Target, ribonuclease VapC: MGRRAPGGRRDLRARRSADRRVGAGQAPVTATSRILLDTSVVIDMGSVDLGAHASAPAALSTVTIAELSYGLDVDDPVERLARSRRLERALTAFEILPFDVDAARLYGTLASLVRHNGRNPRPRRLDLQIAATAAAHRLPLLTRNPADFVDVVRVVEVIEI

Starting nanobody, numbered sequentially: QVQLQESGGGLVQTGGSLRLSCKASGRTSSIFAVAWSRQAPGKQREFVASIYRSMKGTYYSGSVKGRFTVSRDNAKETVYLQMNDLKPEDSAVYYCAASGKLWASEDLDDYDYWGRGTQVTVSS

Predicted complex (target, then binder):
Amino acid sequence: MGRRAPGGRRDLRARRSADRRVGAGQAPVTATSRILLDTSVVIDMGSVDLGAHASAPAALSTVTIAELSYGLDVDDPVERLARSRRLERALTAFEILPFDVDAARLYGTLASLVRHNGRNPRPRRLDLQIAATAAAHRLPLLTRNPADFVDVVRVVEVIEI
Amino acid sequence: QVQLQESGGGLVQTGGSLRLSCKASGRTSSIFAVAWSRQAPGKQREFVASIYRSMKGTYYSGSVKGRFTVSRDNAKETVYLQMNDLKPEDSAVYYCAASGKLWASEDLDDYDYWGRGTQVTVSS
């Protein structure tokens, strides 16, 4: 939900299976350029600079949409209007990827990785669902809070912005 | 760095049409949004239209909505401004601008890279 202090840069990478090595000289026919943004990136209505990822088509998980939708539950009508406009822009500008059965199964794996590292996955269950959405589509996850994903970088490429 | 080059300006009669182009080069991977602005003599630069490079979204000032259309061709790294039903008050230098910031749209202060501009003159 709220923002956290940024963690380390670019040192957090998803691992790949050793049997997936690509031979030298094969040029990709296409490169996926899509990125998935976690809620921390989109909740800040300020000018977040996406750096080298700015031209990538951006997607959001339906979990992020759920968080933004609940975020309309505020007493200040000026703040609620601003949040409503953000939600509407998110729904119209981004590709929305569902937290579906494939993502749900991956969530179980991600939560297990957190637990095996001695941490409680429960406070981060929404972040892990967003990361699972990214994993299901093999997308890098861009976040302002990479420390929240440190335990899952074997499965999800996590990029701090 | 990102470099932007506008083209397509000129002299046109009231009611006519022009199409402006903005070609981007350099680190185009750093572009989230492209905007058109304009500045008439003695006036401040004002927002005209903007478009996201890779997501859905276009925005227009009220003075041009319905007459101007912004579009893109990412394969050519080019953004276009189709200007129809031109009026003398549309006469200005038109500038292309680019931003890497999420949510960059109508606020020109969010745009860090600017072209040299192209003159559009609409005669009565």

All structures and binding outcomes described here were computed predictions, and none was measured experimentally.

## Variant 1: p.Gly100Ser

The change p.Gly100Ser replaced a binder CDR3 glycine that shared a backbone hydrogen bond with target Leu50. Predicted affinity was far lower, so the starting design remained the reference, the best design so far. The variant could not be placed reliably, leaving the cause unclear.

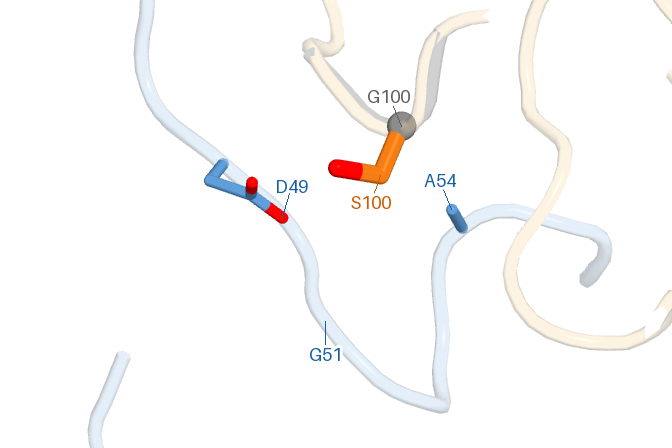
The change p.Gly100Ser is overlaid on the earlier pose, with the old residue in gray, the new in orange and target Asp49, Gly51 and Ala54 in blue. Only one of the repeated predictions is pictured each time, with dashes for its possible hydrogen bonds; a bond that most other predictions lack is treated as absent in the text.

## Variant 2: p.Tyr52Leu

In CDR2, p.Tyr52Leu removed a ring that rested against target Ala93. The variant came out ahead in the prediction and became the reference. Leucine only grazed Ala93, and binder Trp103 lost its packing against target Met45, so the contacts did not explain the gain.

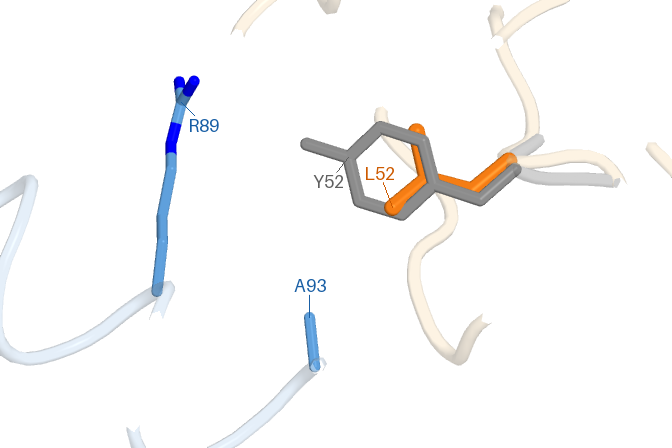
The change p.Tyr52Leu is shown with target Arg89 and Ala93.

## Variant 3: p.Ser105Glu

Binder Ser105 in CDR3 hydrogen-bonded to target Arg89 before p.Ser105Glu. This variant fell far behind the reference in the prediction and had no dependable pose. Although glutamate can pair with arginine, it may have been too long here, or repelled by neighboring binder Glu106.

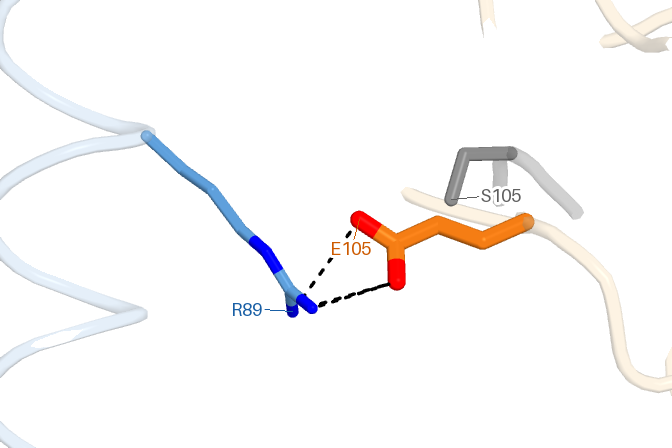
The change p.Ser105Glu is shown with target Arg89.

## Variant 4: p.Met55Ile

The change p.Met55Ile altered a CDR2 methionine lying against target Ala58, Ala93 and Phe94. Predicted affinity was much lower, and the reference stood. No reliable pose emerged; the branched isoleucine perhaps fitted this version of the interface less easily than flexible methionine.

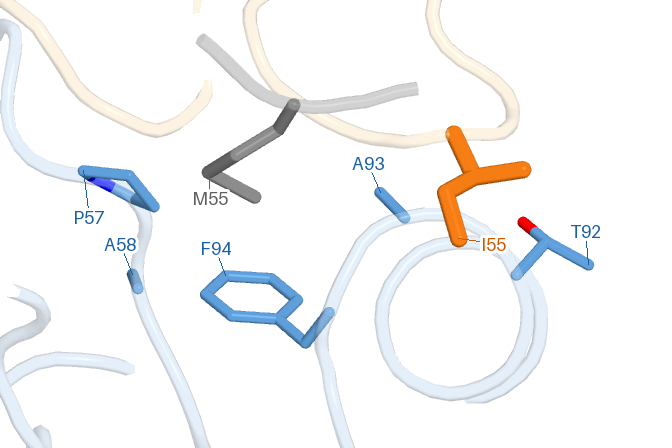
The change p.Met55Ile is overlaid on the earlier pose near target Ala58, Ala93 and Phe94.

## Variant 5: p.Phe32Asn

In CDR1, p.Phe32Asn replaced a ring in light contact with target Leu50 and Ala54. The variant came out far behind in the prediction and was set aside. Asparagine packed against Ala54, and binder Leu102 and Trp103 against target Met45. However, binder Ser29 and Ser54 lost hydrogen bonds to target Ser55, and Ser54 left target Pro57, which may have outweighed those gains.

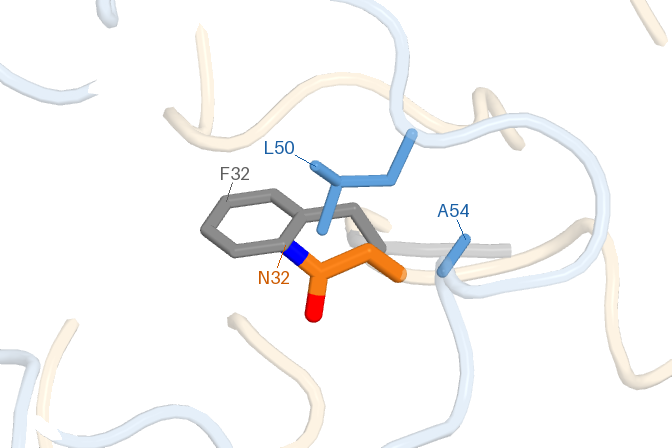
The change p.Phe32Asn is shown with target Leu50 and Ala54.

## Variant 6: p.Phe32Asn and p.Met55Ile

This variant combined p.Phe32Asn and p.Met55Ile. The phenylalanine had brushed target Leu50 and Ala54, while the methionine lay against Ala58, Ala93 and Phe94. Predicted affinity was higher, and both changes entered the reference, although each alone had fallen far behind.

The binder shifted, placing Asn32 against target Ala54 and Ile55 against target Ala93 and Phe94. Binder Ser29 and Ser54 lost the same contacts as in variant 5, but Ser54 now formed a backbone hydrogen bond with target Ala58. Binder Leu102 also gained packing against target Met45 and Val48. Together, the changes apparently favored an arrangement that neither reached alone.

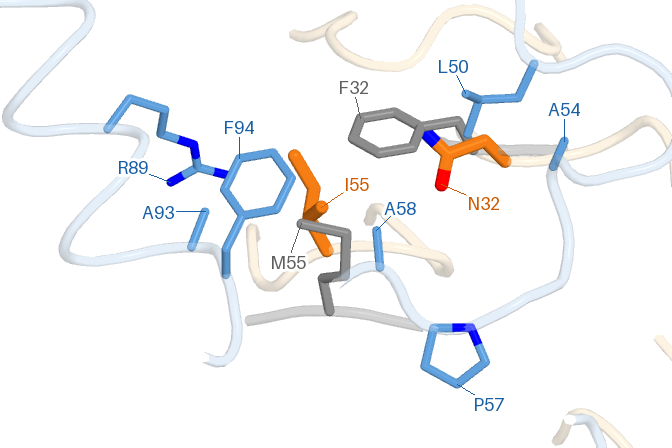
The changes p.Phe32Asn and p.Met55Ile are shown with target Leu50, Ala54, Ala58, Ala93 and Phe94.

## Variant 7: p.Ser54Val

The change p.Ser54Val replaced the CDR2 serine whose backbone bonded to that of target Ala58. The prediction put the variant far behind, and serine was kept. No pose was convincing, possibly because branched, nonpolar valine hindered the close approach of the backbones.

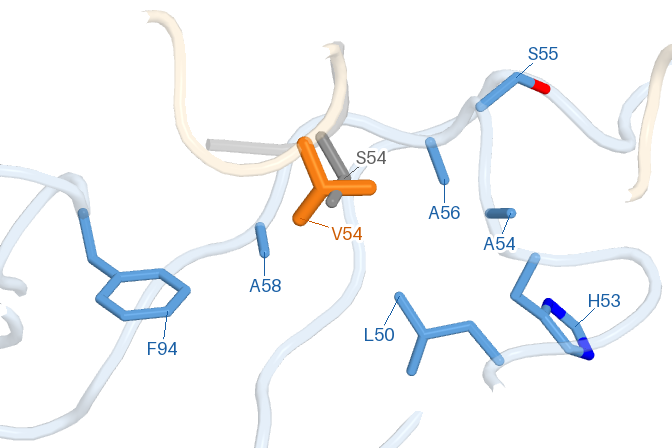
The change p.Ser54Val is shown with target Ser55, Ala56 and Ala58.

## Variant 8: p.Asn32Tyr

Binder Asn32 sat against target Ala54 before p.Asn32Tyr. Predicted affinity dropped sharply, leaving the reference unchanged. The complex could not be modelled reliably, and the shifted interface may have lacked room for tyrosine.

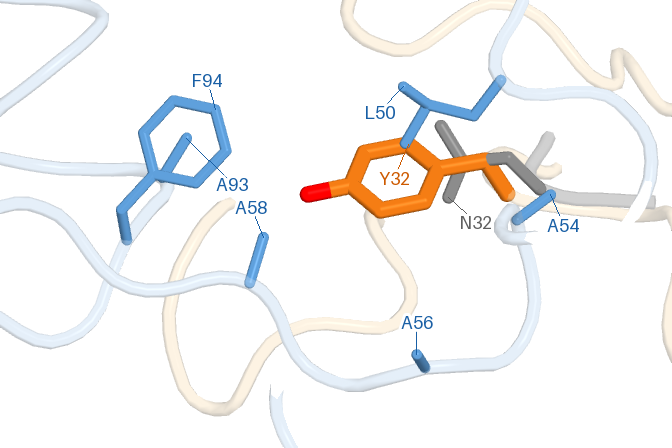
The change p.Asn32Tyr is shown with target Leu50, Ala54 and Ala56.

## Variant 9: p.Gly57Gln

The change p.Gly57Gln added a side chain at a CDR2 position with no consistent target contact. The variant finished far behind in the prediction and was dropped. In a shifted pose, binder Gln57 and Trp103 met target Ala93, while binder Lys56 lost its packing there and Leu102 its packing against target Val48. The new contacts may have displaced more useful ones.

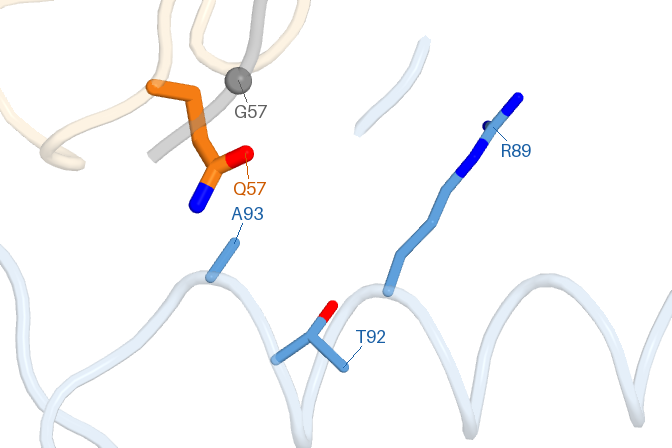
The change p.Gly57Gln is shown with target Arg89, Thr92 and Ala93.

## Variant 10: p.Ser29Phe

In CDR1, p.Ser29Phe replaced a serine that shared backbone hydrogen bonds with target Ala54 and Ser55. Predicted affinity was lower, and the reference stood. Phenylalanine kept those bonds, added another from its backbone to Ser55 and lay against target Ala52. The pose moved, but the contacts did not account for the decline.

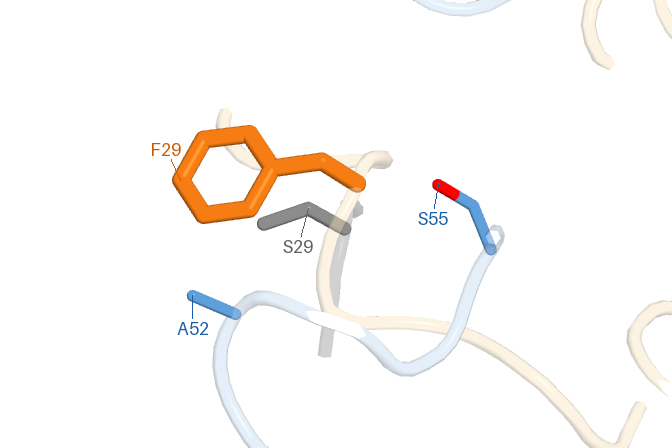
The change p.Ser29Phe is shown with target Ala52 and Ser55.

## Variant 11: p.Ser54Tyr

The change p.Ser54Tyr put an aromatic ring where the binder's backbone paired with that of target Ala58. With far lower predicted affinity, it was not retained. As with valine, no reliable pose was found, suggesting little space around this serine.

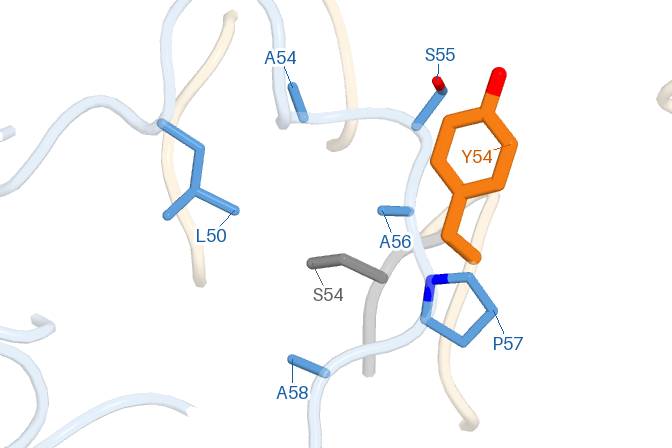
The change p.Ser54Tyr is overlaid on the earlier pose near target Ala56, Pro57 and Ala58.

## Variant 12: p.Asn32Phe and p.Gly100Thr

Here p.Asn32Phe replaced the asparagine touching target Ala54, and p.Gly100Thr the glycine bonded to the backbone of target Leu50. The pair came out far behind in the prediction, and neither was kept. The binder's placement was uncertain; added bulk may have interfered, but the loss could not be assigned to either change.

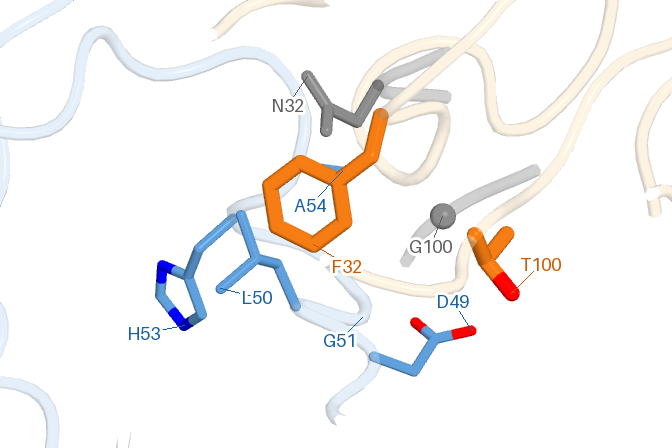
The changes p.Asn32Phe and p.Gly100Thr are overlaid on the earlier pose near target Asp49, Leu50 and Ala54.

## Variant 13: p.Gly100Ser

The change p.Gly100Ser recurred, now in a binder carrying Asn32, Leu52 and Ile55, whose Gly100 still shared a backbone hydrogen bond with target Leu50. Predicted affinity was higher, and the variant became the reference.

In a shifted pose, serine kept that bond, hydrogen-bonded to target Asp49 and rested against target Gly51. Binder Ser54 gained a hydrogen bond to the backbone of target Ala56, and binder Asp112 no longer sat near the like-charged Asp49, although binder Trp103 lost a backbone bond with target Met45. Better polar pairing probably helped, and the contrast with variant 1 suggested that the intervening changes had made it accessible.

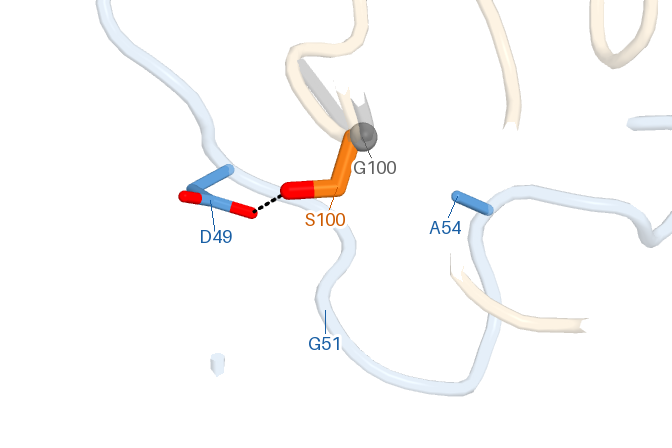
The change p.Gly100Ser is shown near target Asp49, Gly51 and Ala54, with the old binder overlaid on the new pose.

## Variant 14: p.Ser100Asp

The change p.Ser100Asp introduced a negative charge where serine contacted target Asp49, Leu50 and Gly51. The variant trailed far behind in the prediction, so serine stayed. The binder moved, its Asp100 made no lasting contact, and its Ser54 lost the bond to target Ala56. Repulsion from Asp49 was a likely cause.

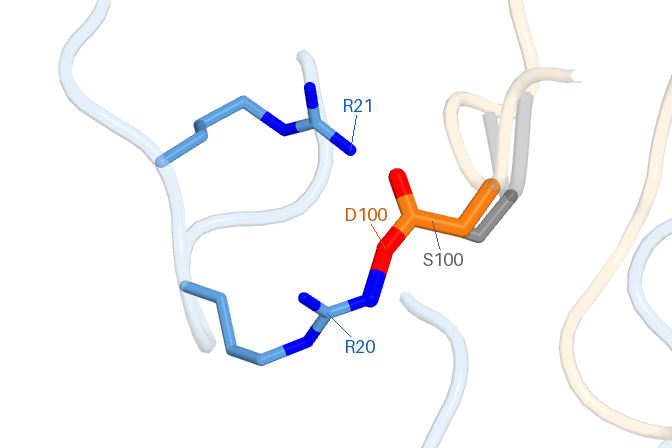
The change p.Ser100Asp is shown near target Arg20 and Arg21, with the old binder overlaid on the new pose.

## Variant 15: p.Asn32Met

With p.Asn32Met, a longer, nonpolar side chain replaced the asparagine against target Ala54. Predicted affinity was much lower, and asparagine was retained. No trustworthy pose resulted; like tyrosine, methionine may have been too large for the rearranged interface.

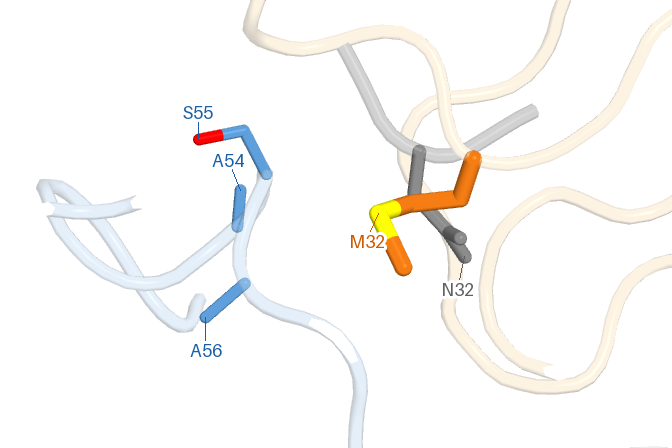
The change p.Asn32Met is shown with target Ala54, Ser55 and Ala56.

## Variant 16: p.Arg53Trp and p.Ser54Phe

In CDR2, p.Arg53Trp replaced an arginine lying against target Ser55, and p.Ser54Phe the serine bonded to the backbone at target Ala56 and Ala58. The variant came out far behind in the prediction and was discarded. It had no dependable pose. Crowding at binder position 54 would fit earlier results, but neither change was tested alone.

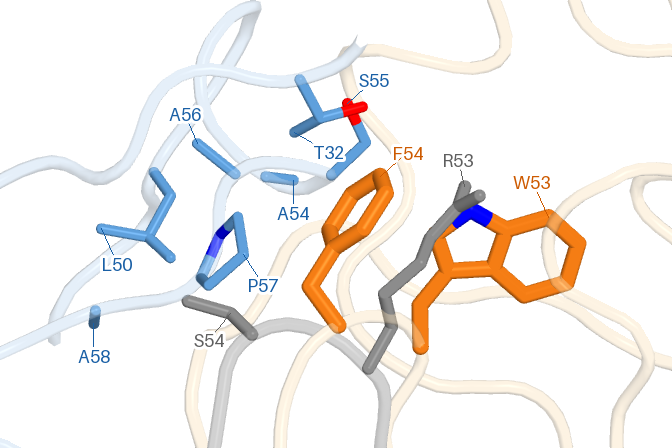
The changes p.Arg53Trp and p.Ser54Phe are overlaid on the earlier pose near target Ser55, Ala56 and Ala58.

## Variant 17: p.Ser99Gly

The change p.Ser99Gly removed a CDR3 side chain without persistent target contact. Predicted affinity was essentially unchanged, and the reference was kept. Glycine likewise made no stable contact, and binder Asp112 returned to the vicinity of target Asp49 at no evident cost.

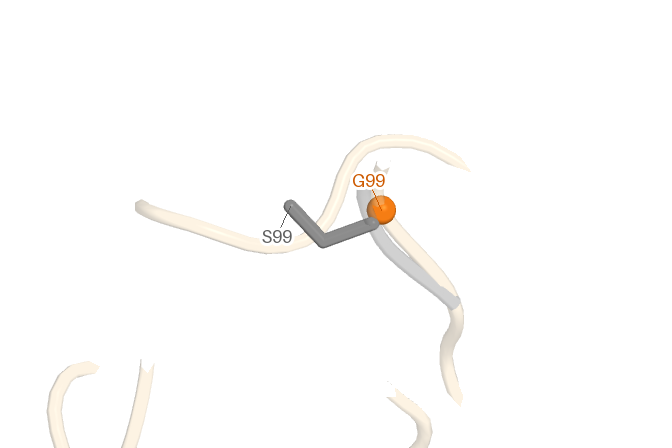
The change p.Ser99Gly is shown with no target residue near enough to draw.

## The best design and the target's preferences

Variant 13 was the best design overall: QVQLQESGGGLVQTGGSLRLSCKASGRTSSINAVAWSRQAPGKQREFVASILRSIKGTYYSGSVKGRFTVSRDNAKETVYLQMNDLKPEDSAVYYCAASSKLWASEDLDDYDYWGRGTQVTVSS

It carried p.Phe32Asn, p.Tyr52Leu, p.Met55Ile and p.Gly100Ser. Its predicted affinity was far higher than that of the starting nanobody, and its interface was modelled with confidence.

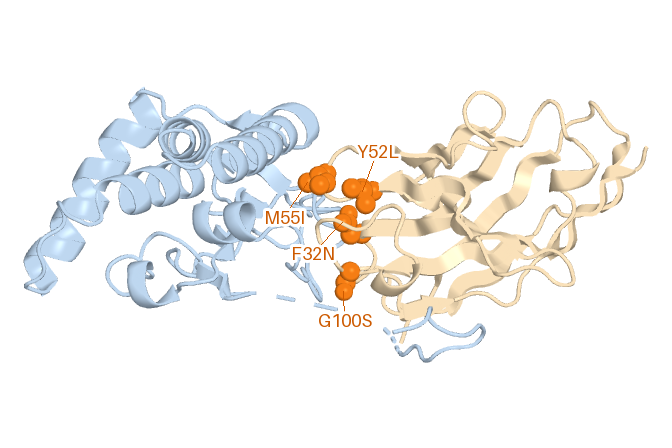
The final complex is shown with the target in pale blue, the binder in pale orange and the changed side chains as orange spheres.

The predictions favored a binder that paired its backbone with the target's: Ser29 with target Ala54 and Ser55, Ser54 with target Ala58, Lys56 with target Ala93, Ser100 with target Leu50, and Leu102 with target Val48. Hydrophobic binder side chains supplied much of the packing. Leu102 nestled among target Leu37, Met45, Val48, Leu50 and Phe94, Trp103 lay against target Met45 and Arg89, and Ile55 covered target Ala93 and Phe94.

Small polar side chains were favored at binder positions 29, 54 and 105, and leucine over tyrosine at 52. Other preferences depended on context: Asn32 and Ile55 helped only together, and Ser100 only after the earlier changes. In that setting, the predictions argued against larger residues at binder positions 29, 32, 54 and 57, and against acidic ones at 100 or, where tested earlier, at 105.